Antibody swaps against a clostridial gamma-glutamyl cyclotransferase

The target is an AIG2-like gamma-glutamyl cyclotransferase from Clostridia; the sequence shown may be one domain of it: MKNLYLAYGSNMNLKQMSKRCPTAKLMGPAILRNWKLVFKGKDKGAFATIEPAENSEVPAVLWEIGPFDEDALDKYEDYPHLYRKEIVEAIYEGKPIRAMVYIMNPGNDIGRPSKRYYNIIKQGYEDVGFDTELLEQMLKNQYNFIC
The starting antibody, with VH and VL each numbered sequentially from its first residue: VH: QVQLTESGPGLVAPSQSLSITCTVSGFSLTSYNVHWVRQPPGKGLEWLVVILVNGRENYNSALKSRLSISKDNSKSQVFLKMNSLQTDDTAMYYCARLNNFDYWGQGTTLTVSS VL: DIELTQSPATLSVTPGDSVSLSCRASQSVLNGLHWYQQKSHESPRLLIKYATELVSGIPSRFSGSGSGTDFTLSINSVETEDFGMYFCQQGFLQPLTFGGGTKLEIK

This is the structural model for those sequences.
Amino acid sequence: MKNLYLAYGSNMNLKQMSKRCPTAKLMGPAILRNWKLVFKGKDKGAFATIEPAENSEVPAVLWEIGPFDEDALDKYEDYPHLYRKEIVEAIYEGKPIRAMVYIMNPGNDIGRPSKRYYNIIKQGYEDVGFDTELLEQMLKNQYNFIC
Amino acid sequence: QVQLTESGPGLVAPSQSLSITCTVSGFSLTSYNVHWVRQPPGKGLEWLVVILVNGRENYNSALKSRLSISKDNSKSQVFLKMNSLQTDDTAMYYCARLNNFDYWGQGTTLTVSS
Amino acid sequence: DIELTQSPATLSVTPGDSVSLSCRASQSVLNGLHWYQQKSHESPRLLIKYATELVSGIPSRFSGSGSGTDFTLSINSVETEDFGMYFCQQGFLQPLTFGGGTKLEIK
């Protein structure tokens, strides 16, 4: 049974995903509407997650995955401890679709990702054709002052 | 200080190949992506291809079978080749950098005619 | 491919008028929308990047607004050197695409 999966972090990277999930099929670029990208965890060791944010959008990649792919992803994501699964709406080829996404459980603070982890995501943006400056802007936005 | 300059053959017969060079100064090809964009006379702009800082290449799918891009970082040059030229390939060809094309070359005219 | 639709196709104005040029994307490009001016026989010139950021050296009478699918370039008090073609371009997702242009001409 095949399912749709949205990646907004390191699994946008085609080389990495081909290693983790050799049978996953790349569907293409997508957009998560009304979400924001943040990095949470220890500073310089934080991982990507999304949080609700009205009028904000996150670039993503849509994958078609089978049960073995999902099992592998669950292990990588430390599901259900670090990340939970949700079914969300995204825009794919201009049309709404519903797909599974991993979202980090509460309990971690905003932090910086490692340079290596960030560069994996950046390469993922390049792999599918997204502007990498948008990733930089989203990282800077989590550090903007709140006042 | 940032400058891009295109050079090419000007006039080429149908079915032949185009080779054009973009020479850059004031920045390194290891730090900036470079694109090719064309504009037919009196018409709009069409994106052709990008070569990334890491050497990966992404093509406009409509033209992918006829295009190739490469670069020489040490010579500060980007090369575009287009095969199987037709008269509707007649255009001004520009190179530009970044995804927001902050700097453009002056362009080189290609005319494809018998 | 993300289509960009510019309107109007032509604007005829008198120097001193203020104008707005529209660009609509077929799907969201976030803020990855850029504006260019192109005069006859010249290369395009970047005016506004990332929807709202005025490029260094561009007169402050130019401004940009919008996000997602609807974008506007505004010129406050048009000057004679502003006449020419204006293009929007999305840099969000390859293939990169351009609008068809708006011609700003003297009335």
Structures and outcomes alike are computed, not measured: each variant is judged by the complex predicted for it and by how favorable its interface looks there.

1. What does the swap N54T do in CDR-H2 of VH? The variant underperforms the baseline in silico, so Asn54 stays. In the starting model, Asn54 only grazes the target's Glu126, a helix residue, and Thr54 has no lasting contact with the target at all. Both side chains are small and polar, and so faint a touch is little to lose. The contacts therefore don't really account for the drop.

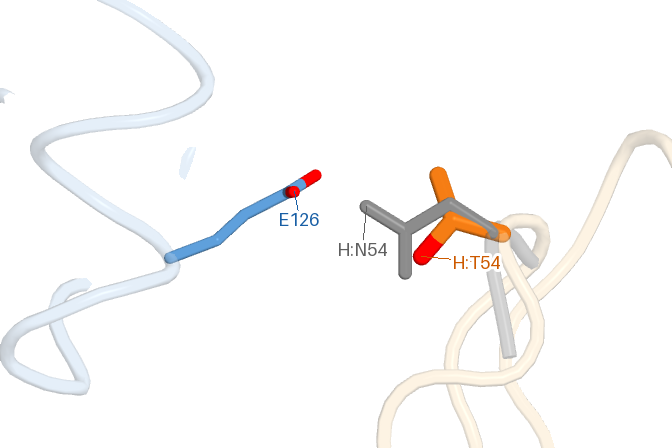
Close-up of VH N54T beside the target's Glu126, with the old side chain in gray, the new one in orange and the target in blue. Throughout, dashed lines are the polar contacts of just the one model drawn; the description keeps to bonds found in a majority of the models.

2. How does the design respond to N99E in CDR-H3 of VH? The modelled interaction gets far weaker, and the baseline is unchanged. Asn99 rests against the target's Asp131, a loop residue. With Glu99 the prediction no longer settles on a placement that can be trusted, so no new contact can be read from it. A likely reason is charge: glutamate brings a negative group towards an aspartate that is already negative, whereas asparagine is neutral.

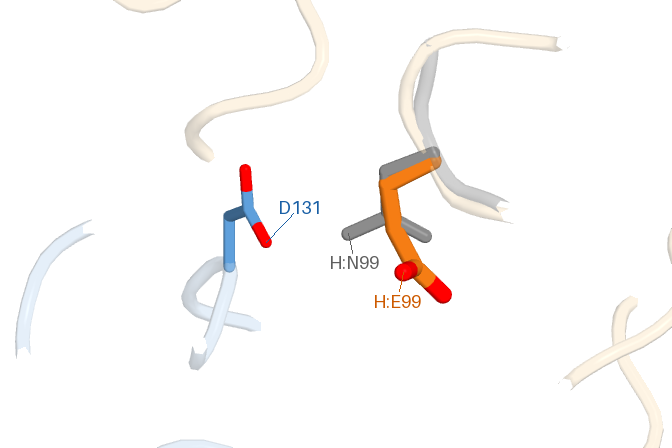
VH N99E, laid onto the earlier design's pose, with the target's Asp131.

3. What follows from L30K in CDR-L1 of VL? This variant underperforms by a wide margin, and Leu30 is kept. Leu30 lies against Ile31, Glu57 and Pro59 on the target's strands. Once Lys30 replaces it, the modelled complex loses its reliable pose. Glu57 might seem a natural partner for a positive charge, but the site also includes the nonpolar Ile31 and Pro59. Probably a charged side chain is a poor replacement for a greasy one here.

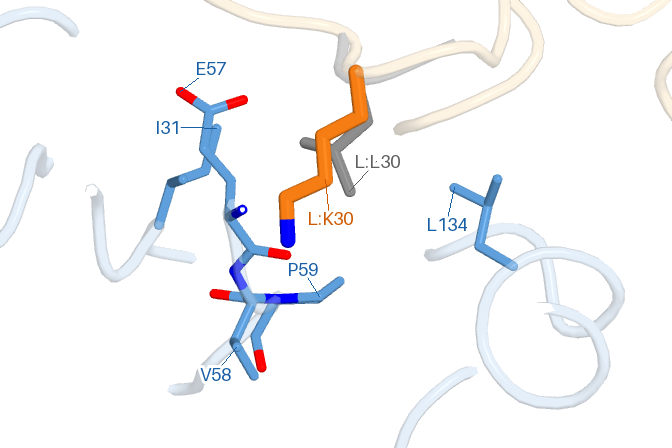
VL L30K, laid onto the earlier design's pose, with the target's Ile31, Glu57, Val58, Pro59 and Leu134.

4. Does L98N, in CDR-H3 of VH, change the prediction? It does: the variant outperforms in silico and becomes the new baseline. Neither Leu98 nor Asn98 has a steady contact with the target, so the gain can't come from a new bond at this position. The one recorded change is on the other chain, where VL Phe92 now also rests against the target's Pro59. That may contribute, but the contacts leave most of the improvement unexplained.

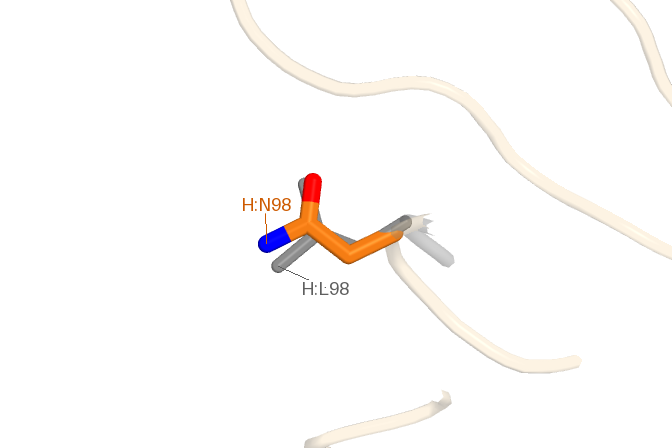
Close-up of VH L98N, with no target residue near enough to be drawn.

5. What becomes of the complex with L93P in CDR-L3 of VL? The modelled interaction gets far weaker, and the baseline, now carrying Asn98 in VH, holds. Leu93 nestles among the target's Pro29, Gly129 and Phe130. With Pro93 no dependable arrangement of the two partners emerges. Proline is also nonpolar, so lost greasiness is unlikely to be the whole story; its smaller, rigid ring may suit neither the pocket nor the loop.

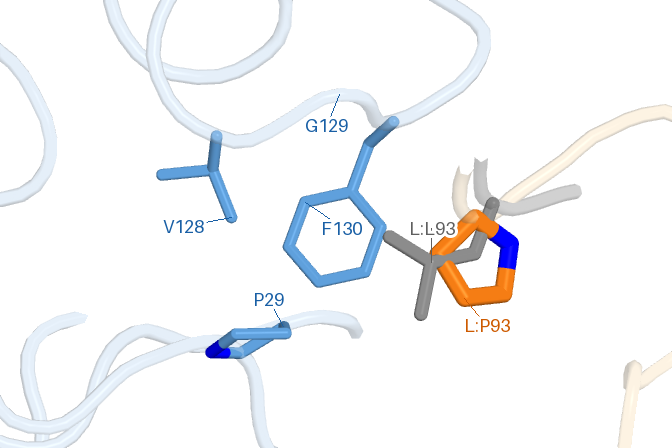
VL L93P, laid onto the earlier design's pose, with the target's Pro29, Val128, Gly129 and Phe130.

6. How does Q94Y, the next position along CDR-L3 of VL, fare? It falls far behind the baseline, which keeps Gln94. That residue lies against the target's Gly129 and also joins it through a hydrogen bond between the two backbones. Tyr94 leaves the model without a credible pose. Since the hydrogen bond uses backbone rather than side chain, the swap doesn't remove the bonding groups themselves. The larger aromatic side chain may simply be too bulky for this spot.

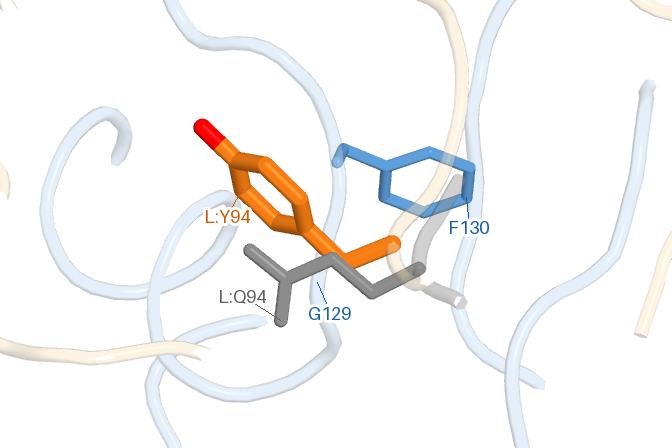
Close-up of VL Q94Y with the target's Gly129 and Phe130.

7. What if Tyr50, in CDR-L2 of VL, is replaced through Y50L? The variant underperforms badly in silico, and Tyr50 remains. Tyr50 hydrogen-bonds to the target's Asp131 and lies against Glu133, Leu134 and Gln137 on a neighboring helix. Leu50 keeps only a glancing touch on Gln137, and VL Phe92 also loses its contact with Pro59. Leucine is greasy but has neither tyrosine's ring nor its hydroxyl, which plausibly explains why it can't cover this mixed polar and nonpolar patch.

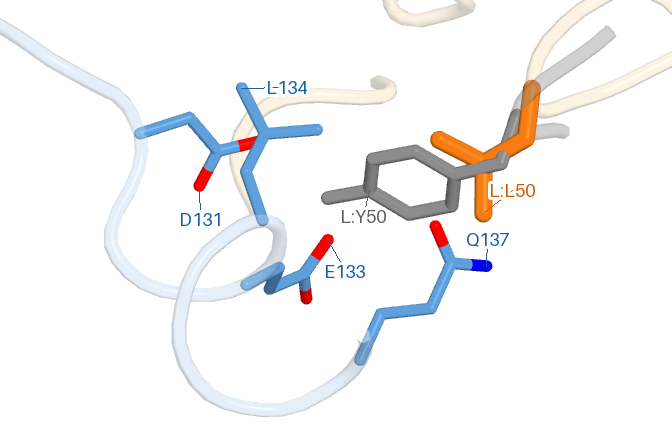
Close-up of VL Y50L with the target's Asp131, Glu133, Leu134 and Gln137.

8. Is S28N, in CDR-L1 of VL, an even exchange? Not in the prediction: the modelled interaction gets far weaker, and Ser28 stays in the baseline. Ser28 hydrogen-bonds to the target's Glu57. Asn28 could in principle form such a bond too, yet the variant yields no pose firm enough to show one. As both residues are polar and uncharged, size is the more likely problem, with asparagine the larger of the two.

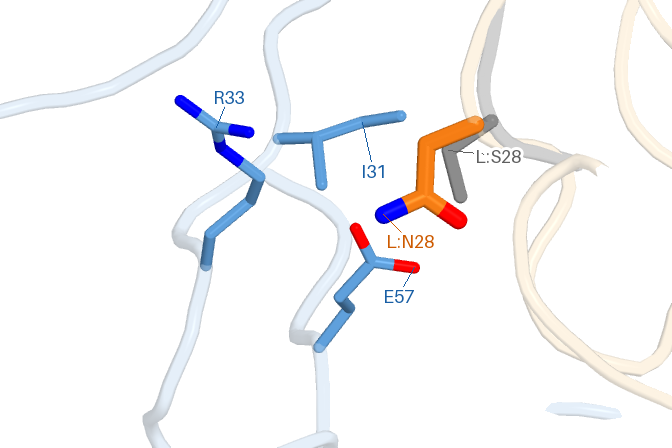
VL S28N, laid onto the earlier design's pose, with the target's Ile31, Arg33 and Glu57.

9. What does N99D do in CDR-H3 of VH? It leaves the variant far below the baseline, so Asn99 is retained. Asn99 sits against the target's Asp131, and with Asp99 the model can't place the partners with any assurance. Aspartate is close to asparagine in size but carries a negative charge. That points to repulsion from Asp131, the same explanation that fits the longer, equally negative Glu99.

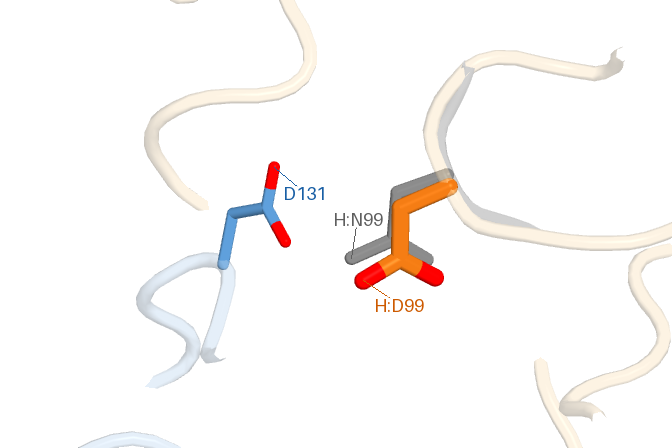
Close-up of VH N99D with the target's Asp131.

10. Can one positive residue stand in for another through R56K in CDR-H2 of VH? The prediction comes out level with the baseline, which therefore keeps Arg56. Arg56 forms a salt bridge with the target's Asp127 and lies against it. Lys56 preserves the salt bridge and adds a hydrogen bond from its side chain to the backbone of Glu126. Keeping the positive charge probably explains why so little changes, and the extra bond brings no visible predicted benefit.

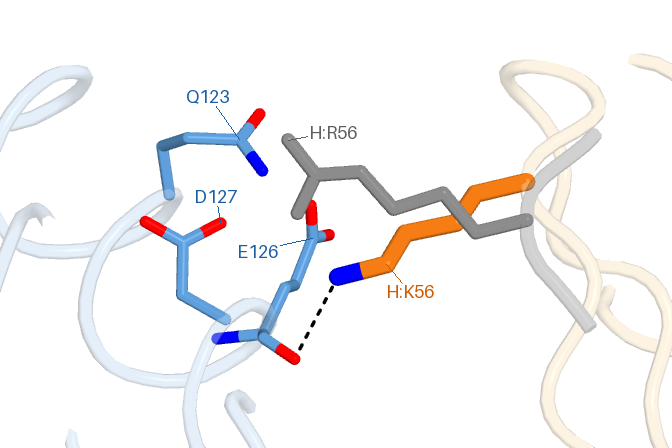
Close-up of VH R56K with the target's Gln123, Glu126 and Asp127.

11. How does Y50N perform in CDR-L2 of VL? The modelled interaction gets much weaker, and the baseline goes on with Tyr50. The tyrosine's hydrogen bond to the target's Asp131 and its packing on Glu133, Leu134 and Gln137 have no reliable counterpart, because the variant's pose is too uncertain to interpret. Asparagine is polar but small and has no aromatic ring, so polarity alone seems not to be enough here, just as leucine's greasiness was not.

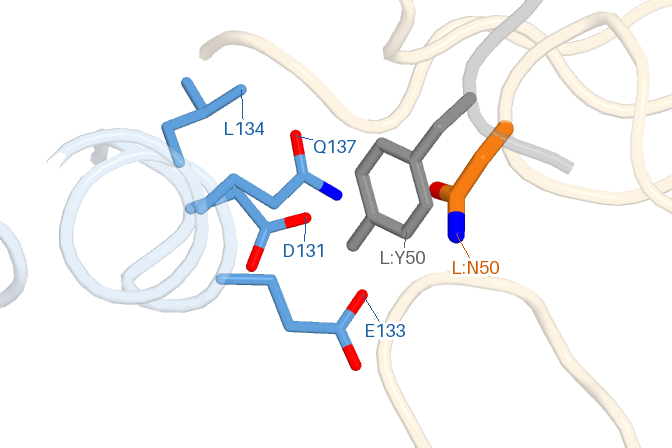
Close-up of VL Y50N with the target's Asp131, Glu133, Leu134 and Gln137.

12. What happens when the charge at VH position 56, in CDR-H2, is removed by R56N? The variant outperforms in silico, and Asn56 joins Asn98 in the new baseline. The salt bridge to the target's Asp127 disappears, and Asn56 merely brushes Gln123. Losing a salt bridge might be expected to hurt. One possible reading is that the charged pair at this site gives back little more than it costs to strip water from both groups, but the contacts don't prove it.

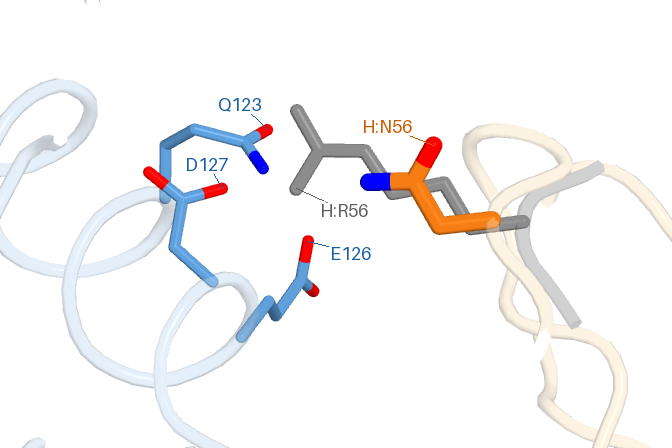
Close-up of VH R56N with the target's Gln123, Glu126 and Asp127.

13. Does F92L, in CDR-L3 of VL, preserve the fit? The prediction says no: the variant is far weaker than the baseline, and Phe92 stays. Phe92 packs against the target's Ile31, Phe130 and Leu134, while its backbone hydrogen-bonds to the backbone of Asp131. Leu92 keeps that backbone bond and the contact with Phe130 but loses Ile31 and Leu134. Nearby, VL Gln94 also stops packing on Gly129. Leucine is nonpolar too, so the missing size and aromatic ring are the likely cause.

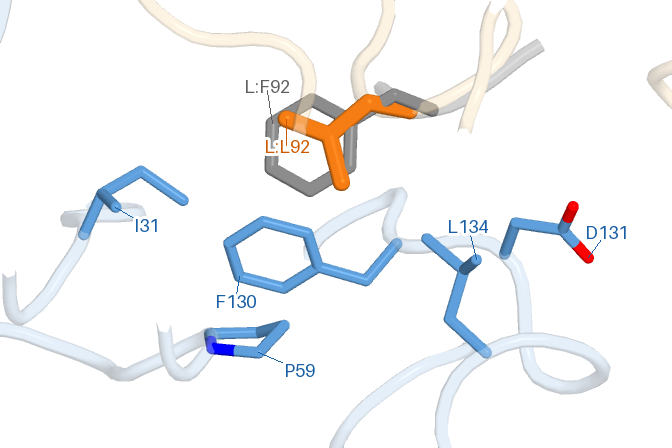
Close-up of VL F92L with the target's Ile31, Pro59, Phe130, Asp131 and Leu134.

14. What does the small, neutral N99S do in CDR-H3 of VH? It underperforms in silico, though less severely than either acid at this position, and Asn99 is kept. In the current baseline Asn99 only skims the target's Asp131. Ser99 hydrogen-bonds to that aspartate, and VH Leu52 now rests on Glu126. On paper both changes look like gains, so the contacts don't explain the weaker result. An added hydrogen bond is no guarantee of a better prediction.

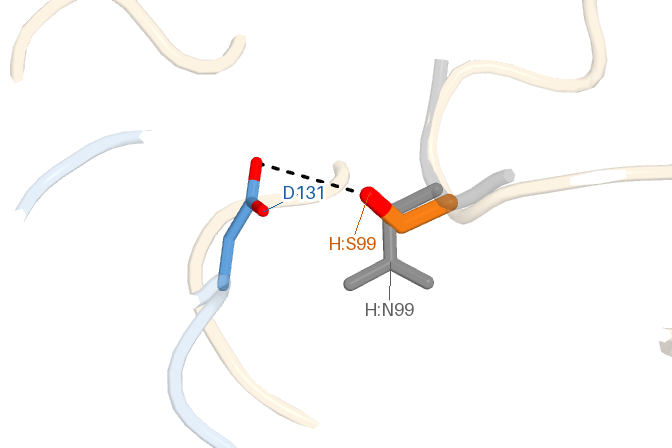
Close-up of VH N99S with the target's Asp131.

15. How does L52H alter CDR-H2 of VH? Barely at all: the variant performs about as well as the baseline, and Leu52 is retained. Leu52 lightly touches the target's Glu126, while His52 lies against it more fully. The fuller contact earns no clear predicted advantage. Perhaps this position simply contributes little, since a nonpolar and a polar aromatic side chain serve about equally well.

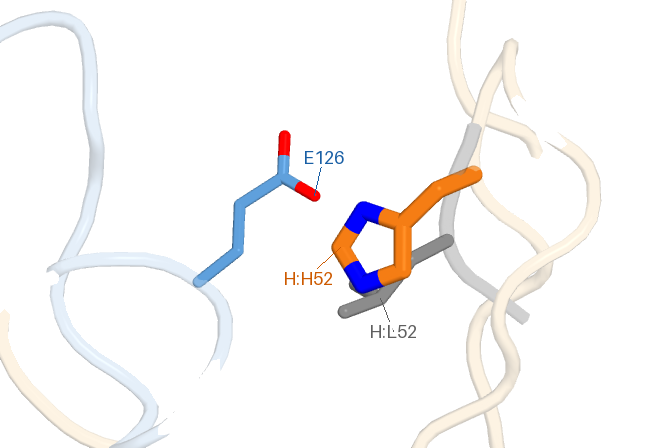
Close-up of VH L52H with the target's Glu126.

16. Can another polar ring replace tyrosine through Y50H in CDR-L2 of VL? The modelled interaction gets weaker, though not as sharply as with leucine or asparagine, and the baseline keeps Tyr50. Tyr50 hydrogen-bonds to the target's Asp131 and packs on Asp131, Glu133, Leu134 and Gln137. His50 hydrogen-bonds to Glu133 and Gln137 and packs on both, but loses Asp131 and Leu134. VH Asn99 packs on Asp131 instead. Histidine's smaller ring probably covers less of the patch.

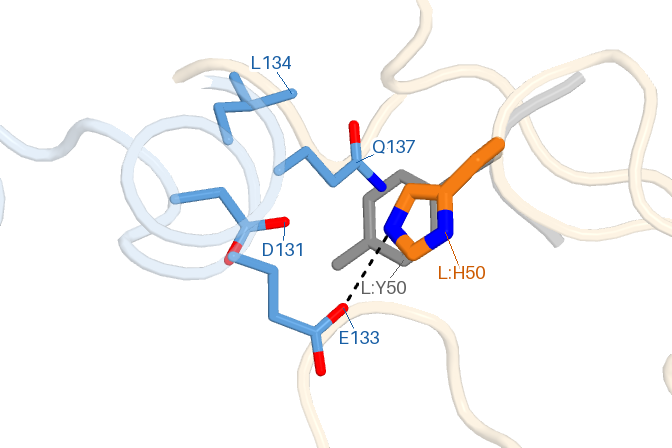
Close-up of VL Y50H with the target's Asp131, Glu133, Leu134 and Gln137.

The best design overall carries two swaps, L98N and R56N, both in VH, and is predicted to be far better than the start: VH: QVQLTESGPGLVAPSQSLSITCTVSGFSLTSYNVHWVRQPPGKGLEWLVVILVNGNENYNSALKSRLSISKDNSKSQVFLKMNSLQTDDTAMYYCARNNNFDYWGQGTTLTVSS VL: DIELTQSPATLSVTPGDSVSLSCRASQSVLNGLHWYQQKSHESPRLLIKYATELVSGIPSRFSGSGSGTDFTLSINSVETEDFGMYFCQQGFLQPLTFGGGTKLEIK

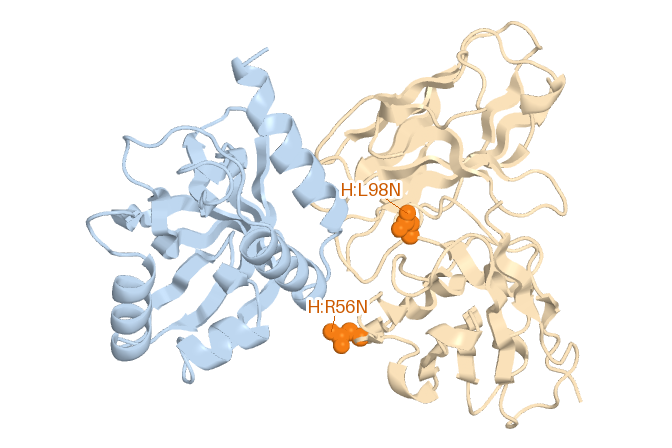
The whole final complex, with the target in pale blue, the antibody in pale orange and the side chains that differ from the start as orange spheres.

What does this target want from a binder? The predictions favor an interface carried mostly by VL. Position 92 calls for a large aromatic side chain against Ile31, Phe130 and Leu134, and position 50 for tyrosine, which combines a ring with a polar group beside Asp131 and the helix that follows. Leucine is favored at 30 and 93, where lysine and proline respectively fare badly. Ser28 and Gln94 are best left alone, since the single larger replacement tried at each is strongly disfavored. Asn31, which hydrogen-bonds to Gln137, was never varied, so its importance remains open.

VH touches the target more lightly. Position 99 should avoid negative charge near Asp131, and even neutral serine falls short of asparagine there. At 56, uncharged asparagine is favored over arginine, while lysine merely matches arginine. Asparagine is also favored at 98, for reasons the contacts don't reveal. Position 52 accepts leucine or histidine, and threonine at 54 is disfavored without a clear cause. The broader lesson is to protect the well-packed VL surface and not to assume that an extra hydrogen bond or salt bridge will improve the prediction.